Side-chain replacements in a nanobody directed at a DUF488 family protein

The target is a DUF488 family protein from the Terrabacteria group: MSILLRRIYDENKTLGGHRVLIDRVWPRGISKEDAELDEWLKEIAPSPDLRKWFNHDPAKFNTFKEAYRKEIKANSEAQSKIQELKAVAADKRLILLFGAKDKEHNHAVVLKEIIEDK

The starting binder is a nanobody (VHH): EVQLVESGGGLVQPGGSLRLSCAASGFLSISTSTIGWVRRAPGKGEELVARIHAFFDKTYYADSVKGRFTISADISKNTAYLQMNSLRVEDTAVYYCARVVYYDGSSVKVLIWGQGTLVTVSS

Co-folded model of the target and the binder:
Amino acid sequence: MSILLRRIYDENKTLGGHRVLIDRVWPRGISKEDAELDEWLKEIAPSPDLRKWFNHDPAKFNTFKEAYRKEIKANSEAQSKIQELKAVAADKRLILLFGAKDKEHNHAVVLKEIIEDK
Amino acid sequence: EVQLVESGGGLVQPGGSLRLSCAASGFLSISTSTIGWVRRAPGKGEELVARIHAFFDKTYYADSVKGRFTISADISKNTAYLQMNSLRVEDTAVYYCARVVYYDGSSVKVLIWGQGTLVTVSS
């Protein structure tokens, strides 16, 4: 599998691949045309309550990871979206796009692990 | 469970028109999912005829149908449509509504298939 994580505000689009936004809310200041996305899977994002509690705090990341995995496991729609992403990653480069400034402590990191069965 | 249900196929003369419908059910929203039509003709492989992503306002048409076919979506009915005009004998095929994961110009990756609807174009 080839899965790349890219912050949508900082990315270089020259790599090519299947481009998927995984945030619940559309990134401010980016038009649909400029984003050049193949999919927007907002249903896979952390719940609003979990995202609000986490609030990008690195100290909460381990707890956030466990809670987010539980949300995905309990949600059949999220499970279906995971299967979609696995199907893409099996055949071509998957690019997961996110807005968070902290590139190491965000839900995209967790999703990559889930898709890779880790 | 997610389902895609096609309707609108039938027998039509060359030059005629048909409109295919694809109703999506379950948690599949056509506003944020890529939906397409794939056809299979006797002795031929699969051909991605058209696809739409309503939120991004992106469409694709195979060269063989450009200018004759139009894909659209009605978000309120969670239904996609394929308007087929100026039909030709070579358009005869079983048409499947599909949840399209991607298309790379030569092969289409489909996650969910509809049951198919037969379109026959014959004098």
């Amino acid at each position: 599998m080839s899965i790349l994580l890219r912050r949508i505000y900082d990315e270089n689009k020259t790599l090519g691949g299947h481009r998927v936004l995984i945030d619940r809310v559309w990134p401010r200041g980016i038009s649909k045309e400029d984003a050049e996305l193949d999919e927007w899977l907002k249903e896979i994002a952390p719940s609003p309550d979990l995202r609000k509690w986490f609030n990008h705090d690195p100290a909460k990341f381990n707890t956030f990871k466990e809670a987010y995995r539980k949300e995905i496991k309990a949600n059949s729609e999220a499970q279906s979206k995971i299967q979609e992403l696995k199907a893409v990653a099996a055949d071509k480069r998957l690019i997961l796009l996110f807005g968070a400034k902290d590139k190491e402590h965000n839900h995209a990191v967790v999703l990559k692990e889930i898709i890779e069965d880790k | 469970e997610v389902q895609l249900v096609e309707s609108g196929g039938g027998l039509v003369q060359p030059g005629g028109s048909l409109r295919l419908s694809c109703a999506a059910s379950g948690f599949l929203s056509i506003s944020t999912s890529t939906i397409g039509w794939v056809r299979r003709a006797p002795g031929k492989g699969e051909e991605l005829v058209a696809r739409i992503h309503a939120f991004f306002d992106k469409t694709y048409y195979a060269d063989s149908v450009k200018g004759r076919f139009t894909i659209s979506a009605d978000i309120s009915k969670n239904t996609a449509y394929l308007q087929m005009n100026s039909l030709r004998v070579e358009d005869t095929a079983v048409y499947y509504c599909a949840r399209v994961v991607y298309y790379d110009g030569s092969s289409v990756k489909v996650l969910i298939w509809g049951q198919g609807t037969l379109v026959t174009v014959s004098s």

The site combines target loop residues, including Trp26 and Leu37 through Trp40, with a largely charged helical stretch from Ser76 to Asp91. Numbering runs sequentially along each chain rather than by an antibody scheme. Nothing here is measured: structures and outcomes alike are computed. Each step modifies the parent sequence, meaning the best design so far.

Step 1 changes the binder's Phe56 to Lys in CDR2, and predicted affinity decreases sharply. The phenyl ring lies against target Trp26, Leu37 and Glu39, whereas the lysine variant cannot be placed reliably. A flexible, charged chain probably covers tryptophan and leucine poorly, even with a glutamate nearby.

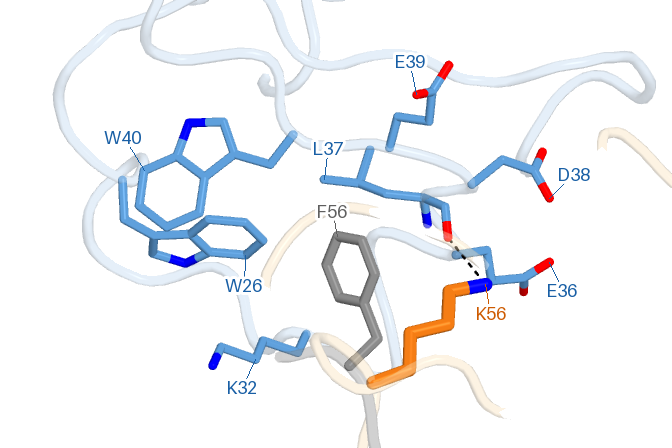
Phe56 to Lys, with the old side chain gray, the new one orange and target residues, including Trp26, Leu37 and Glu39, blue. Only one of the repeated predictions is pictured each time, with dashes for its possible hydrogen bonds; a bond that most other predictions lack is treated as absent in the text.

Step 2, Phe56 to Met, gives a far poorer predicted binder, again without a dependable binding mode. Methionine is hydrophobic, so the target's Trp26 and Leu37 seem to need more than grease, perhaps the flat shape of the ring.

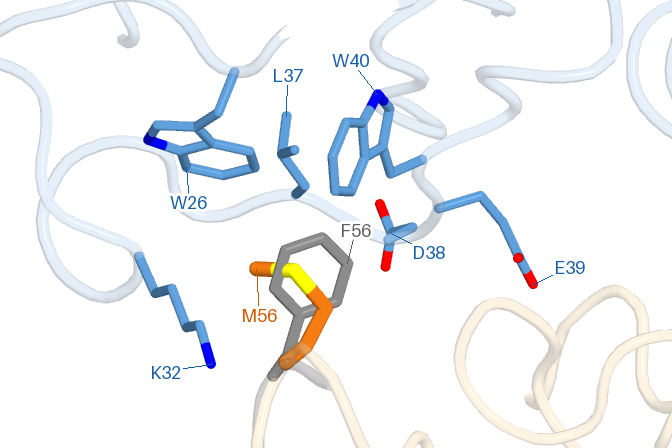
Phe56 to Met beside target Trp26, Leu37 and Glu39.

Step 3 combines Phe27 to His and Ser33 to Lys in CDR1 with Phe56 to Trp, and the modelled interaction gets much weaker. In the parent sequence, Phe27 rests on target Glu77 and Ser80, while Ser33 grazes Glu39 and Lys81. The variant's placement is uncertain. Tryptophan may be too bulky, but any of the three could be responsible.

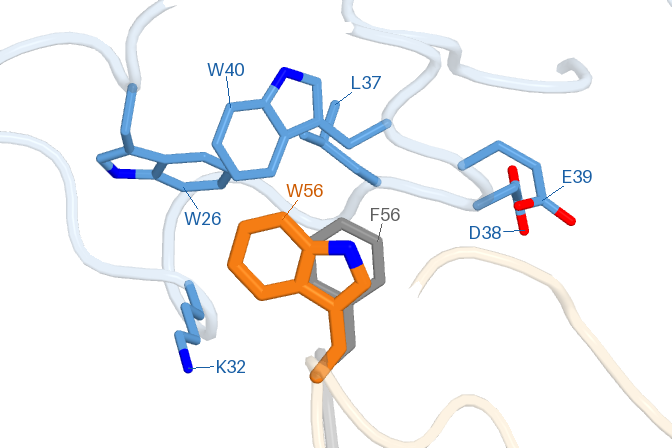
Phe56 to Trp, overlaid on the earlier design's pose, near target Trp26, Leu37 and Glu39.

Step 4, Phe27 to Gln with Phe55 to Tyr in CDR2, underperforms in silico. Tyr55 keeps the ring's contacts with target Trp26, Lys32 and Trp40, along with the backbone hydrogen bond to Lys32. Gln27 keeps target Glu77 but loses Ser80, which may explain the decline, though the added tyrosine hydroxyl could also matter.

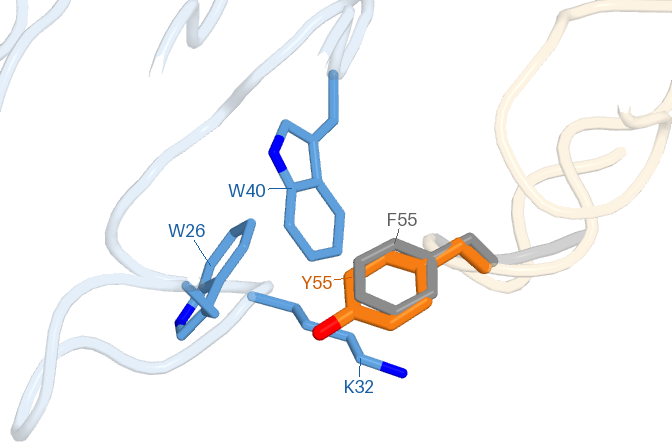
Phe55 to Tyr among target Trp26, Lys32 and Trp40.

Step 5 makes two CDR3 replacements, Arg99 to Pro and Tyr102 to Leu, and predicted affinity falls steeply. Arg99 forms salt bridges with target Glu39 and Glu84, despite the nearby positive charge of Lys81. Tyr102 hydrogen-bonds to target Asp91 and leans on Lys92. Neither new side chain can supply those polar interactions, a plausible reason why no convincing complex emerges.

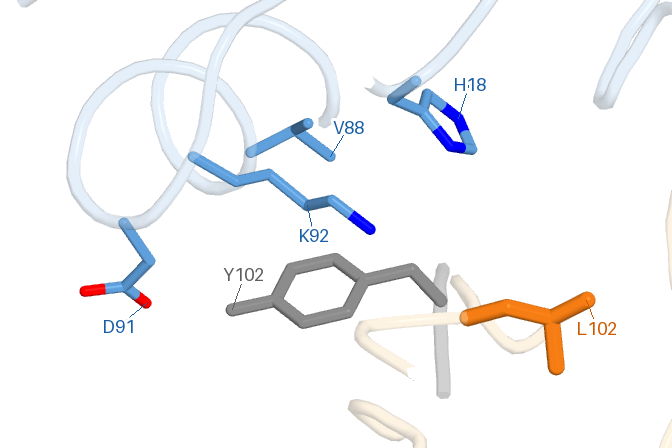
Tyr102 to Leu near target Val88, Asp91 and Lys92.

Step 6 introduces Phe27 to Asn, Phe56 to Tyr and Tyr102 to Trp, yielding a much poorer predicted binder. Three aromatic contacts change together, at target Glu77, Trp26 and Asp91 respectively. With no reliable structure for the variant, the cost cannot be divided among them.

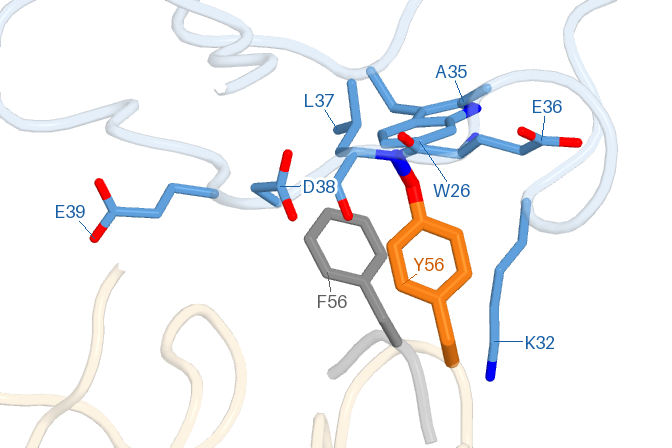
Phe56 to Tyr beside target Trp26, Leu37 and Glu39.

Step 7 pairs Lys58 to Arg in CDR2 with Leu111 to Ala in CDR3, and the modelled interaction gets stronger. Arg58 retains the hydrogen bond to the target's Leu37 backbone, a role that suits a guanidinium group, and Ala111 still touches target Glu84. Binder Lys109 loses its contact with target Ala87. These contacts do not explain the gain. Both replacements enter the parent sequence.

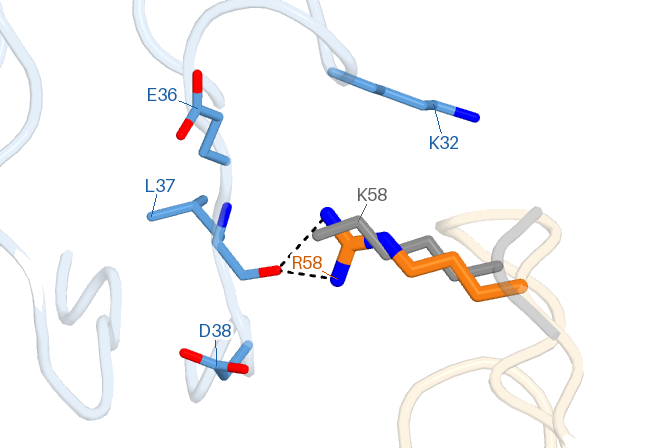
Lys58 to Arg near target Glu36, Leu37 and Asp38.

Step 8, His53 to Gln and Arg58 to Met in CDR2 with Lys109 to Tyr in CDR3, underperforms badly in silico. His53, initially hydrogen-bonded to target Glu39, only brushes Asp38 and Glu39 in this parent, and glutamine brushes Asp38 alone. Met58 loses the bond to target Leu37, while Tyr109 trades a salt bridge with target Asp91 for contact with Ala87. These polar losses probably outweigh a new hydrogen bond from binder Ser33 to target Lys81.

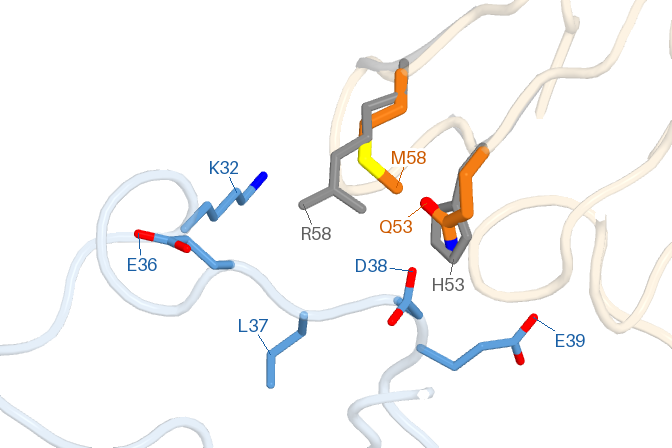
Arg58 to Met and His53 to Gln near target Leu37, Asp38 and Glu39.

In step 9, Phe56 to Tyr, Arg58 to Phe and, in CDR3, Val101 to Asn greatly decrease predicted affinity. Val101, which began against target Val88, contacts Glu84 in this parent. The variant has no trustworthy pose, but phenylalanine cannot donate arginine's hydrogen bond, and a hydroxyl at position 56 may also be unwelcome.

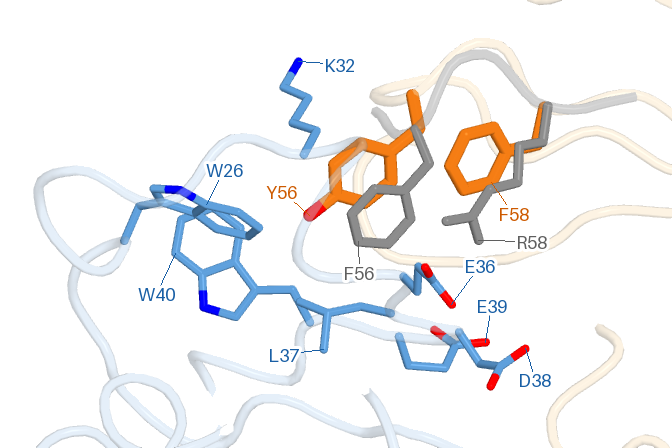
Phe56 to Tyr and Arg58 to Phe, overlaid on the earlier design's pose, near target Trp26, Leu37 and Glu39.

Step 10 brings Phe27 to Pro, Val101 to Ile and Tyr102 to Phe, and the modelled interaction weakens. Phe27 now spans target Ser76, Glu77 and Ser80, whereas proline reaches only Glu77. Ile101 stays on target Glu84. Phe102 still lies against target Val88, Asp91 and Lys92 but lacks the hydroxyl that bonds to Asp91. Either that loss or the smaller footprint at position 27 could account for the result.

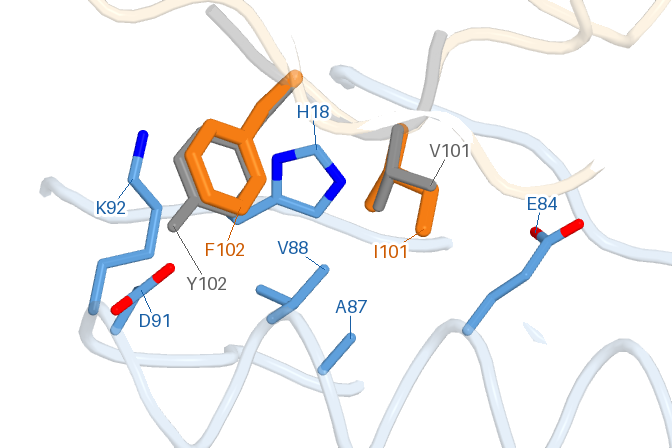
Tyr102 to Phe and Val101 to Ile near target Glu84, Val88, Asp91 and Lys92.

Step 11, with Phe27 to Asn, His53 to Asn and Val101 to Tyr, produces a far poorer predicted binder. Tyr101 extends beyond target Glu84 to Ala87 and Val88, but Asn27 keeps only Glu77 and Asn53 merely skims Asp38. Binder Thr34 also loses its hydrogen bond to target Glu39. Wider contact in one place apparently fails to repay the losses elsewhere.

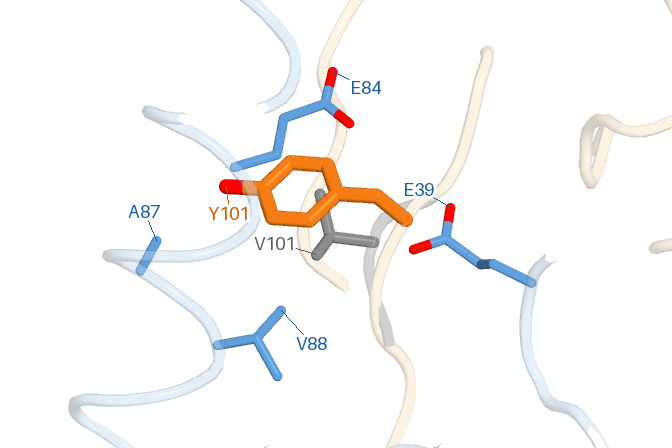
Val101 to Tyr near target Glu84, Ala87 and Val88.

Step 12 changes only Val101 to Leu, and predicted affinity increases. Leucine keeps the contact with target Glu84 and adds Val88. Its extra reach probably lets it cover both residues, about a helical turn apart, and pairs one aliphatic side chain with another. Leu101 is carried forward.

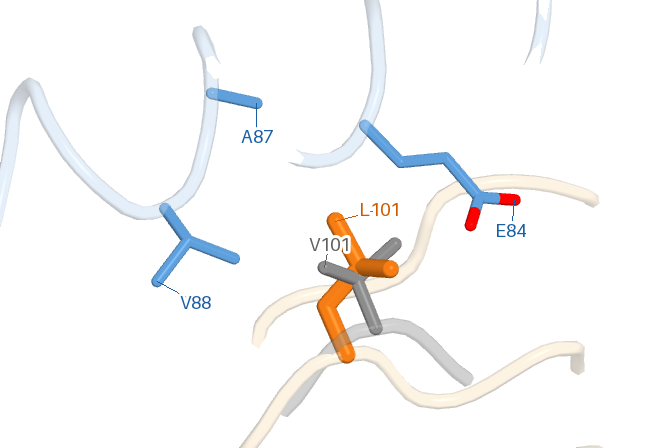
Val101 to Leu near target Glu84, Ala87 and Val88.

With Phe27 to Arg, Leu101 to His and Tyr102 to Lys in step 13, the modelled interaction becomes far weaker. All three original side chains lie along the target's helical stretch, and the variant finds no well-defined position. Although target Glu77 and Asp91 are acidic, adding positive charge seems a poor exchange for aromatic and aliphatic packing.

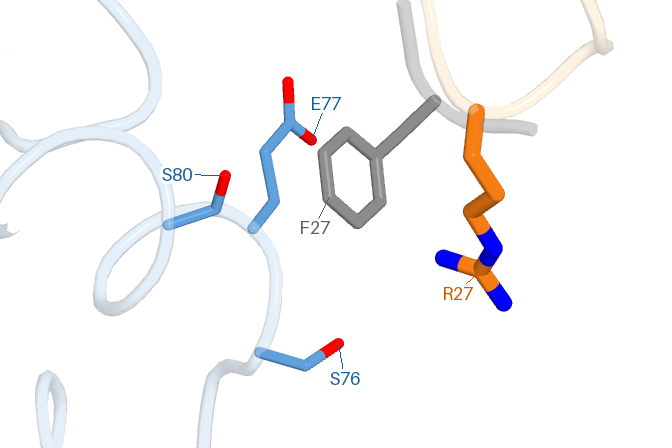
Phe27 to Arg, overlaid on the earlier design's pose, near target Ser76, Glu77 and Ser80.

Step 14, Ser31 to Glu in CDR1, His53 to Asn in CDR2 and Tyr103 to Phe in CDR3, outperforms the parent sequence in silico. Positions 31 and 103 make no persistent target contact before or after, and Asn53, like histidine, only grazes target Asp38 and Glu39. The contacts offer no explanation. All three replacements are kept.

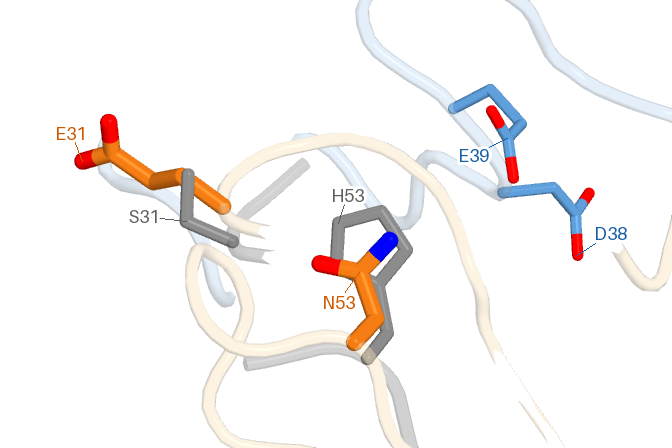
His53 to Asn and Ser31 to Glu, shown with target Asp38 and Glu39.

Step 15 applies Thr34 to Lys in CDR1, Phe55 to Trp and Leu101 to Tyr, and predicted affinity drops a long way. Lysine removes the hydroxyl that bonds to target Glu39, while the larger rings may crowd target Trp26 and Trp40 at one end and Glu84 and Val88 at the other. This remains conjecture, since the variant's binding geometry is unresolved.

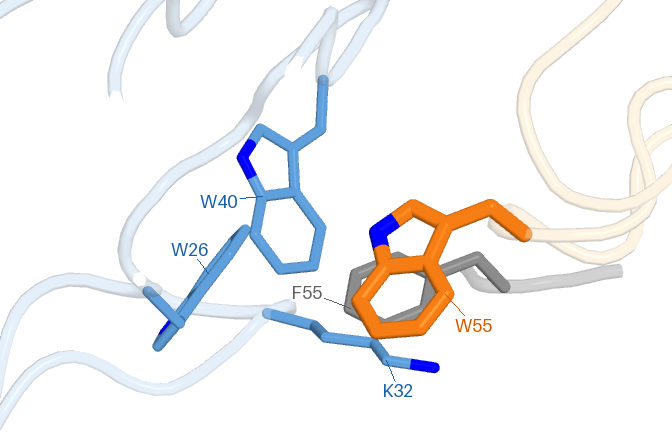
Phe55 to Trp among target Trp26, Lys32 and Trp40.

The best design overall comes from step 14 and is a far better predicted binder than the start, with a confidently modelled interface. It carries Ser31 to Glu, His53 to Asn, Lys58 to Arg, Val101 to Leu, Tyr103 to Phe and Leu111 to Ala.

Its sequence is: EVQLVESGGGLVQPGGSLRLSCAASGFLSIETSTIGWVRRAPGKGEELVARINAFFDRTYYADSVKGRFTISADISKNTAYLQMNSLRVEDTAVYYCARVLYFDGSSVKVAIWGQGTLVTVSS

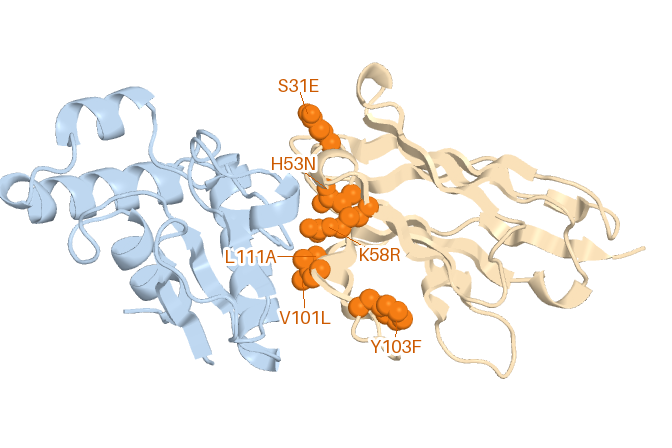
The final complex, with the target pale blue, the binder pale orange and side chains that differ from the start as orange spheres.

Around the target's Trp26, the predictions favor phenylalanines at binder positions 55 and 56, supported by hydrogen bonds from Thr34 to target Glu39 and from Arg58 to the target's Leu37 backbone. Along the helical stretch they favor a broad ring at 27, a leucine at 101 that reaches target Val88, and a tyrosine at 102 offering both ring and hydroxyl, while alanine suffices at 111. Positive charge fits where it forms salt bridges: Arg99 with target Glu39 and Glu84, and Lys109 with target Asp91.

The clearest thing to avoid is replacing Phe56, where even methionine alone is predicted to be very costly. The predictions also disfavor removing the phenyl ring at 27, enlarging the interface aromatics and giving up hydrogen bonds or salt bridges for nonpolar contact, although those lessons rest on replacements made in combination.